A tryptophan, set in a loop with an arginine close by on either side, marks the edge of the site addressed here on the 2-oxoglutarate synthase subunit KorC from the Asgard group. The site also takes in a glycine-rich loop and the helix that follows it. The binder is a 66-residue minibinder. All structures and outcomes below are computed predictions, untested by experiment.

Target sequence: MSRYEIRFGGFGGQGIVTMAVVLGEAISLVEKKECVQTQSYGPEARGGATKSELVIDDVEVDYPKVQEPDVFVAMSRAAYLEYIDGLKDDGILIIDEDLVEVEGDLPDGIKIYKIPATRIADVEVGVKQATNVVMLGALTAITGIVSAKGLRQQIFERWPRFKETNLKALELGLKAGKEAVPFSA

Starting binder sequence: SEEKRKKALESLDIALEYASDDYKGLTEEQKAIAAEDKYEYLKFSLDFDVDEFRDELMEEIRKFIN

Backbone model:
Amino acid sequence: MSRYEIRFGGFGGQGIVTMAVVLGEAISLVEKKECVQTQSYGPEARGGATKSELVIDDVEVDYPKVQEPDVFVAMSRAAYLEYIDGLKDDGILIIDEDLVEVEGDLPDGIKIYKIPATRIADVEVGVKQATNVVMLGALTAITGIVSAKGLRQQIFERWPRFKETNLKALELGLKAGKEAVPFSA
Amino acid sequence: SEEKRKKALESLDIALEYASDDYKGLTEEQKAIAAEDKYEYLKFSLDFDVDEFRDELMEEIRKFIN
């Protein structure tokens, strides 16, 4: 594979950085690819827009900063507004539809997936805090960047206290991503 | 209200564990922002108003982040 760039955006403390760390570990350890994770708080002092980013390649990553993400996962409106402009013109936008609406003019080539991740975590899993795991499942089903088994292994490693909850969150996220119908801007 | 307080504290404990990497490498200014953001996200997580417990909840958040 060539260089692949993933951006996650959300509130600070929403698990945005933790999502990228867990996914990056699964890609590196299970898929045996080179992977670099970075994060930053946005320029907005209030509202707490946070991004976390992965650069993935078959070869050593010599530019660790995301330049033009192939995938943007947006989990808050503030992060959507702050970080949407960098998405590749034919990239993938995945939103938590309970928190984010598509706004502004986007290139026609962008494929948009709406995932009810907060609702799945809250109503079906019964643990709203597992929204980030639901979204990791959806991302995995949509992109195929890592095996579901490999991701599950790293989720269990990361949160050994919540294995039953996270198994359910991951399986429902995978199902939601598999069933999601993309649309164009 | 004691039942709501316990639920809020338990929900916070779970939320902090799900997002533990989100607080690594922050400056002191960023930690203050992150604490306020976590509190606001906790309010989204619950179906009742937690502002009567704000001081206690914020203390727990700050302890975790530091």

The binder's first helix lies against target Gln129 and the loop bearing Trp159, and reaches the target stretch from Gly13 to Thr18. Its second helix meets the glycine-rich loop and target Tyr41 and Lys128. Each trial makes one mutation in the reference, the best design so far, which is initially the starting binder.

Trial 1 changes binder Glu17 to Asp. The glutamate forms a salt bridge with target Arg161, a backbone hydrogen bond with Trp159 and a contact with Phe162. For binding to the target, the mutation is predicted to be neutral, and the reference stands. Aspartate keeps all these interactions, so a shorter acid apparently serves equally well.

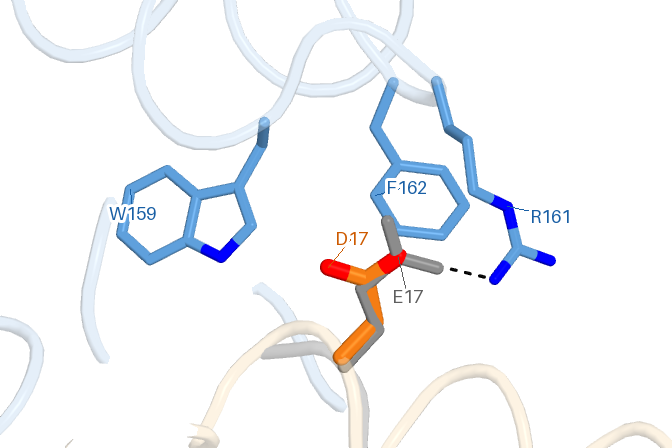
Binder Glu17 (gray) to Asp (orange), with target Trp159, Arg161 and Phe162 in blue. Dashes in these pictures mark polar contacts in a single prediction; some don't hold up in repeat predictions, and the text doesn't count them.

Trial 2 changes Ile33 to Ala in the binder's second helix, where isoleucine rests against target Ala45. With alanine in place, the modelled binder appears to match the reference, which is retained. The contact with Ala45 nearly vanishes, suggesting that it contributes little.

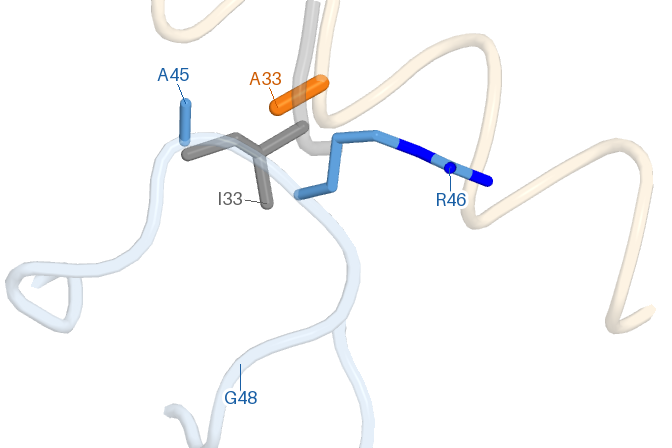
Binder Ile33 to Ala, with target Ala45, Arg46 and Gly48.

Trial 3 changes Ala19 to Leu in the binder's first helix, where alanine touches target Gly13. The computed binding call is a loss, and the mutation is dropped. Leucine reaches target Gly15 as well, but binder Tyr18 loses its contacts with target Asn132 and Val133. Bulk against the glycine-rich loop may shift the helix.

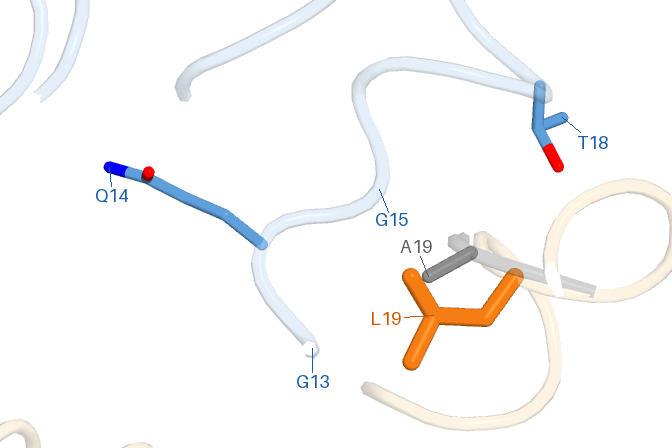
Binder Ala19 to Leu, with target Gly13, Gln14, Gly15 and Thr18.

Trial 4 changes binder Ala15 to Tyr, one turn earlier, where alanine only grazes target Gln129. The modelled interface is plausibly less stable, so alanine stays. Tyrosine lies against Gln129 and nothing is lost elsewhere, so the contacts do not explain the result.

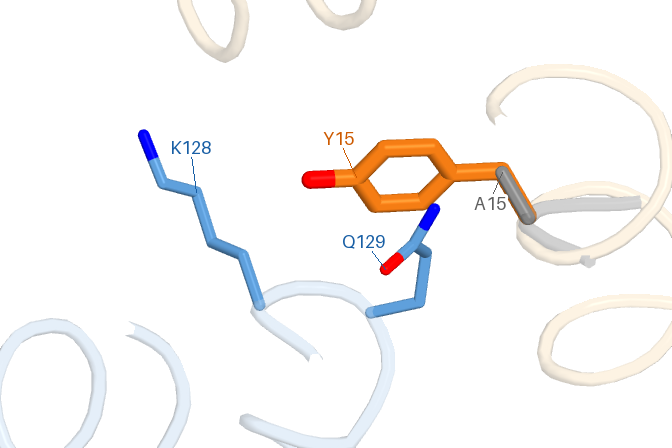
Binder Ala15 to Tyr, with target Lys128 and Gln129.

Trial 5 changes Lys38 to Gln in the binder's second helix. The lysine touches target Gly13 and hydrogen-bonds to its backbone. As a result of the mutation, predicted affinity is gained, and this design becomes the reference. Glutamine merely brushes target Gly12 and Gly13, while binder Glu40 now meets target Phe11 and binder Tyr41 meets Gly13. The benefit may come from this resettling, or from removing a positive charge near backbone amides that suit an anion.

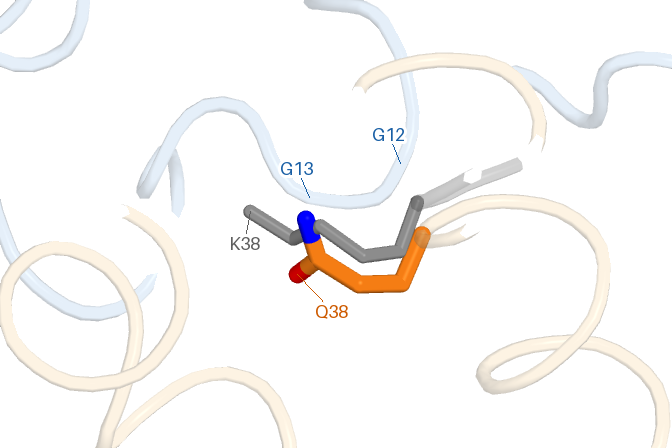
Binder Lys38 to Gln, with target Gly12 and Gly13.

Trial 6 changes Leu26 to Met in the loop after the binder's first helix, where leucine leans on target Tyr41. The predicted effect on binding is neutral, and leucine is kept. Methionine meets the same ring, and binder Lys24 adds a backbone hydrogen bond to that tyrosine. Either hydrophobic side chain seems adequate.

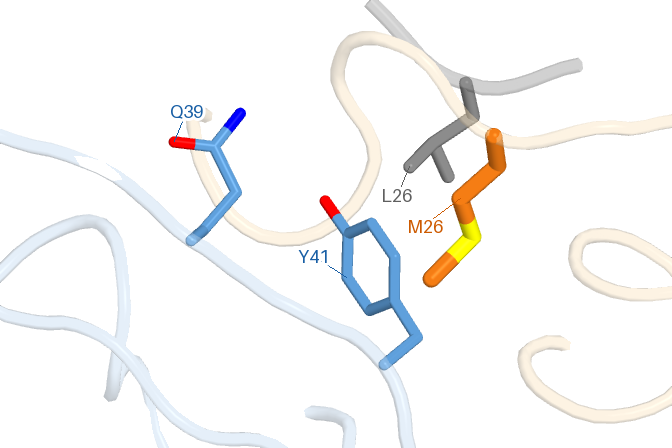
Binder Leu26 to Met, with target Gln39 and Tyr41.

Trial 7 changes Ile14 to Pro in the binder's first helix, where isoleucine contacts target Gln129 and Phe162. With proline in place, the binder is predicted to underperform the reference, which stands. Proline retains only Phe162, binder Tyr18 parts from that ring, and binder Ser11 loses a hydrogen bond to Gln129. Lacking an amide hydrogen, proline probably distorts the helix while also filling less space.

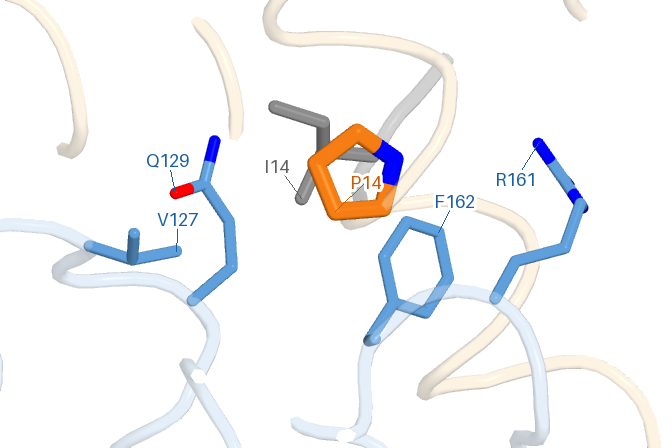
Binder Ile14 to Pro, with target Val127, Gln129, Arg161 and Phe162.

Trial 8 changes Asp21 to Ala near the end of the binder's first helix. The aspartate forms a salt bridge with target Arg158, touches Thr18 and Val21, and has a backbone hydrogen bond to Thr18. The computed binding call is a gain, and Ala21 joins Gln38 in the reference. Alanine keeps only the Thr18 interactions, while binder Gln38 gains a hydrogen bond to the target Gly13 backbone and binder Phe44 reaches target Phe11. Partly burying the carboxylate may cost more than its salt bridge returns.

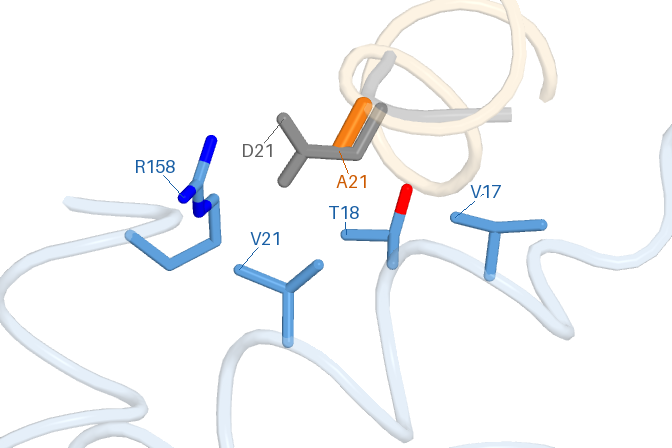
Binder Asp21 to Ala, with target Val17, Thr18, Val21 and Arg158.

Trial 9 changes binder Glu17 to Pro, replacing the acid that engages target Trp159, Arg161 and Phe162. The modelled interface is plausibly less stable, and the mutation is discarded. Proline holds on to Trp159 and Phe162 but lacks the salt bridge, and binder Gln38 lets go of target Gly13. Strain from proline within the helix is a likely cause.

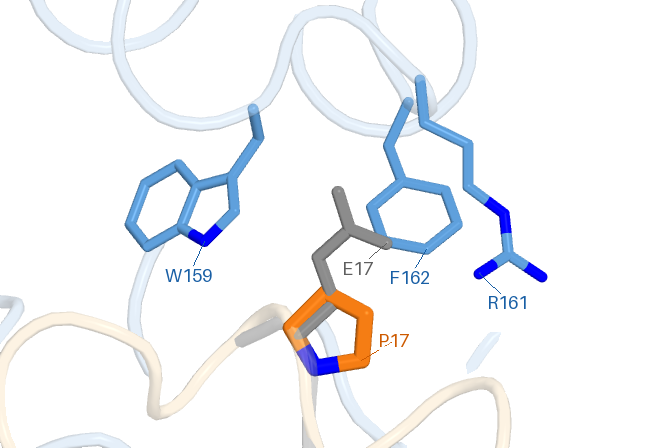
Binder Glu17 to Pro, with target Trp159, Arg161 and Phe162.

Trial 10 changes Ser45 to Val in the binder's second helix, where serine makes a backbone hydrogen bond to target Lys128. Predicted affinity rises as a result, and Val45 is carried forward. Valine preserves that bond and adds contact with target Gln129, while binder Phe44 gains packing and a backbone hydrogen bond with Lys128. A compact nonpolar group probably fits against the aliphatic part of Gln129 without displacing the backbone.

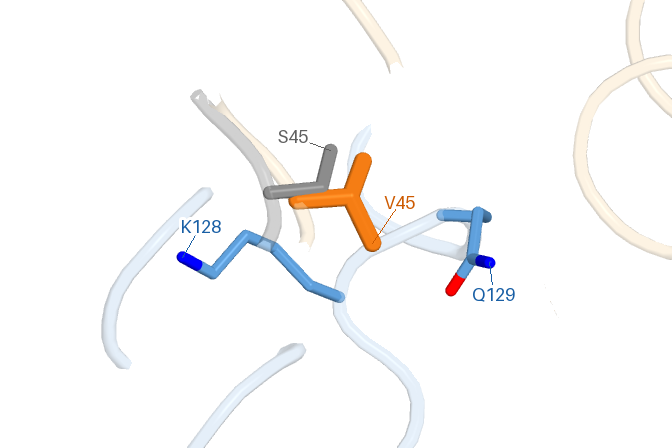
Binder Ser45 to Val, with target Lys128 and Gln129.

Trial 11 changes Tyr23 to Trp at the end of the binder's first helix, where tyrosine now scarcely reaches target Gly13. For binding, the mutation is computed to be neutral, and it is not adopted. The larger ring settles against Gly13 with no other change, which suggests that extra contact here is worth little.

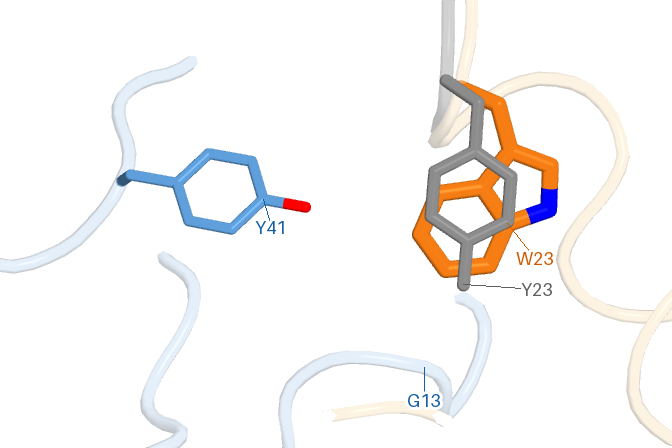
Binder Tyr23 to Trp, with target Gly13 and Tyr41.

Trial 12 changes the binder's own Tyr41 to Gln. From the second helix, this tyrosine covers target Phe11, Gly13 and Gln14. With glutamine in place, the modelled binder appears to fall short of the reference, so tyrosine stays. Glutamine keeps Phe11 and Gly13 but loses Gln14, and hydrogen bonds from binder Ser20 and Gln38 to the target disappear. A broad, flat ring probably covers this loop better than a flexible amide.

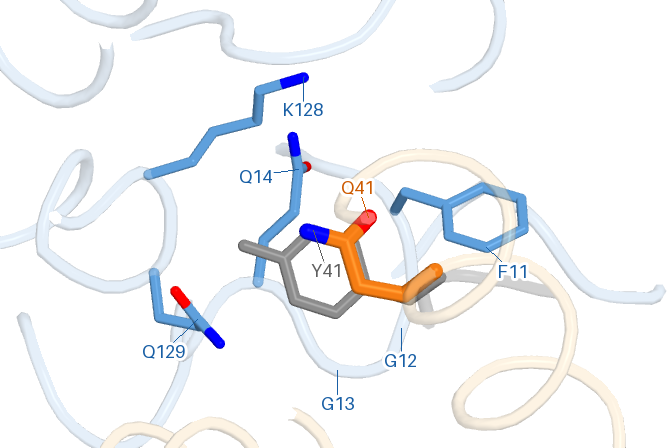
Binder Tyr41 to Gln, with target Phe11, Gly12, Gly13 and Gln14.

Trial 13 repeats binder Leu26 to Met, now alongside Ala21 and Val45, with the leucine still against target Tyr41. The computed binding call is no change, and the reference stands. Methionine makes the same contact and alters nothing else, again suggesting that the two residues are interchangeable.

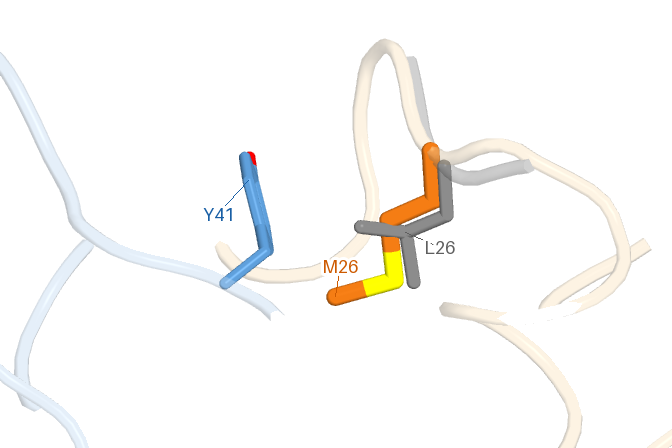
Binder Leu26 to Met, with target Tyr41.

Trial 14 changes binder Glu17 to Gly, removing the side chain that pairs with target Arg161 and touches Phe162. The modelled interface is plausibly as stable as before, and glutamate is retained. Only the backbone hydrogen bond to target Trp159 survives. The salt bridge thus seems dispensable, which points to backbone geometry as the difficulty with proline here.

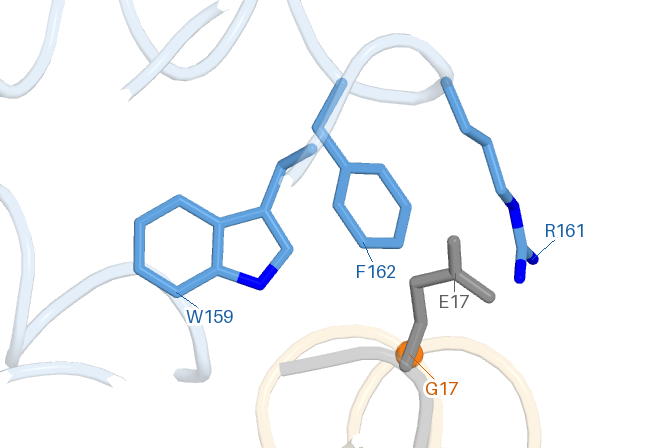
Binder Glu17 to Gly, with target Trp159, Arg161 and Phe162.

Trial 15 changes Asp22 to Phe in the binder's first helix. The aspartate sits against target Gly15 and Val17, hydrogen-bonding to the backbone of Ile16, Val17 and Thr18 and to the Thr18 side chain. Predicted affinity is lost as a result, and aspartate stays. Phenylalanine touches target Gly12, Val17 and Tyr41 but makes none of those bonds. The first turn of a helix exposes amide hydrogens, so the carboxylate likely caps this target helix as a ring cannot.

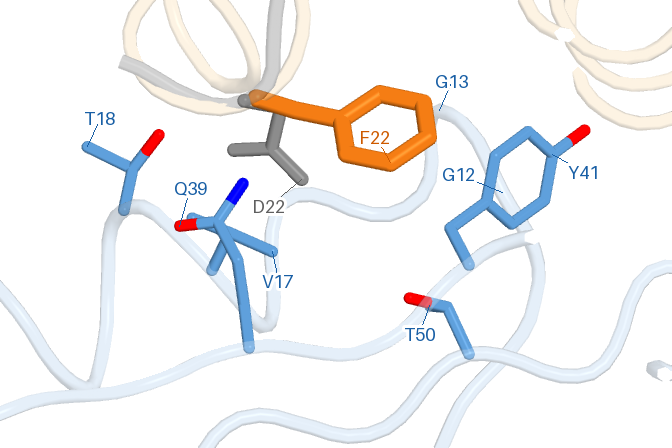
Binder Asp22 to Phe, with target Gly12, Val17, Thr18 and Tyr41.

Trial 16 changes Asp37 to Gln in the binder's second helix, where aspartate touches target Gly12 and Gly48. The mutation is predicted to be neutral for binding and is set aside. Glutamine meets the same glycines, so the charge appears unimportant.

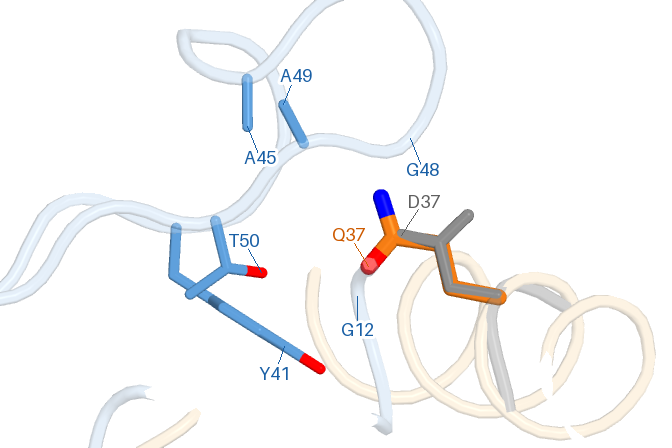
Binder Asp37 to Gln, with target Gly12, Tyr41, Ala45 and Gly48.

Trial 17 changes binder Val45 to Tyr. The valine touches target Gln129 and has a backbone hydrogen bond to Lys128. With tyrosine in place, the binder is expected to underperform the reference, and valine is kept. The ring contacts both target residues, but the hydrogen bond is gone, and binder Gln38 and Phe44 part from target Gly13 and Phe11, respectively. Its bulk may lever the second helix out of position.

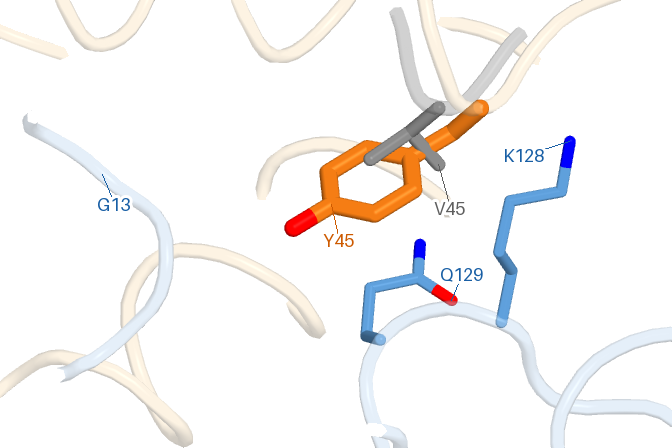
Binder Val45 to Tyr, with target Gly13, Lys128 and Gln129.

The best design overall combines Lys38 to Gln, Asp21 to Ala and Ser45 to Val. It is predicted to bind far better than the starting binder, and its interface is modelled with confidence.

Final binder sequence: SEEKRKKALESLDIALEYASADYKGLTEEQKAIAAEDQYEYLKFVLDFDVDEFRDELMEEIRKFIN

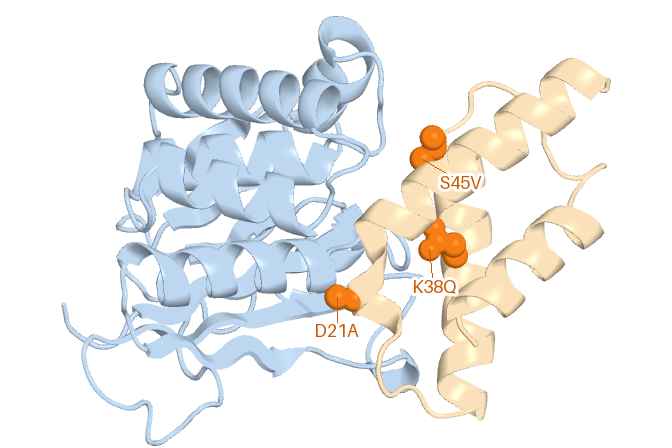
The final complex, with the target in pale blue, the binder in pale orange and side chains that differ from the start as orange spheres.

For this target, the predictions favor an aspartate at binder position 22 to cap the helix beginning at target Ile16, an aromatic ring at binder position 41 over the glycine-rich loop, and a hydrophobic residue at binder position 14 against target Gln129 and Phe162. Binder Tyr18 and Phe44 also make broad contacts, although no trial tests them. Around this core, the binder fares better with alanine than aspartate at position 21, with neutral glutamine than lysine at 38, and with compact valine than serine or tyrosine at 45. Binder positions 23, 26, 33 and 37 tolerate the substitutions tried, and position 17 can do without its salt bridge. The predictions disfavor proline at binder positions 14 and 17, bulky side chains at 15, 19 and 45, and trading the hydrogen bonds of Asp22 for hydrophobic contact.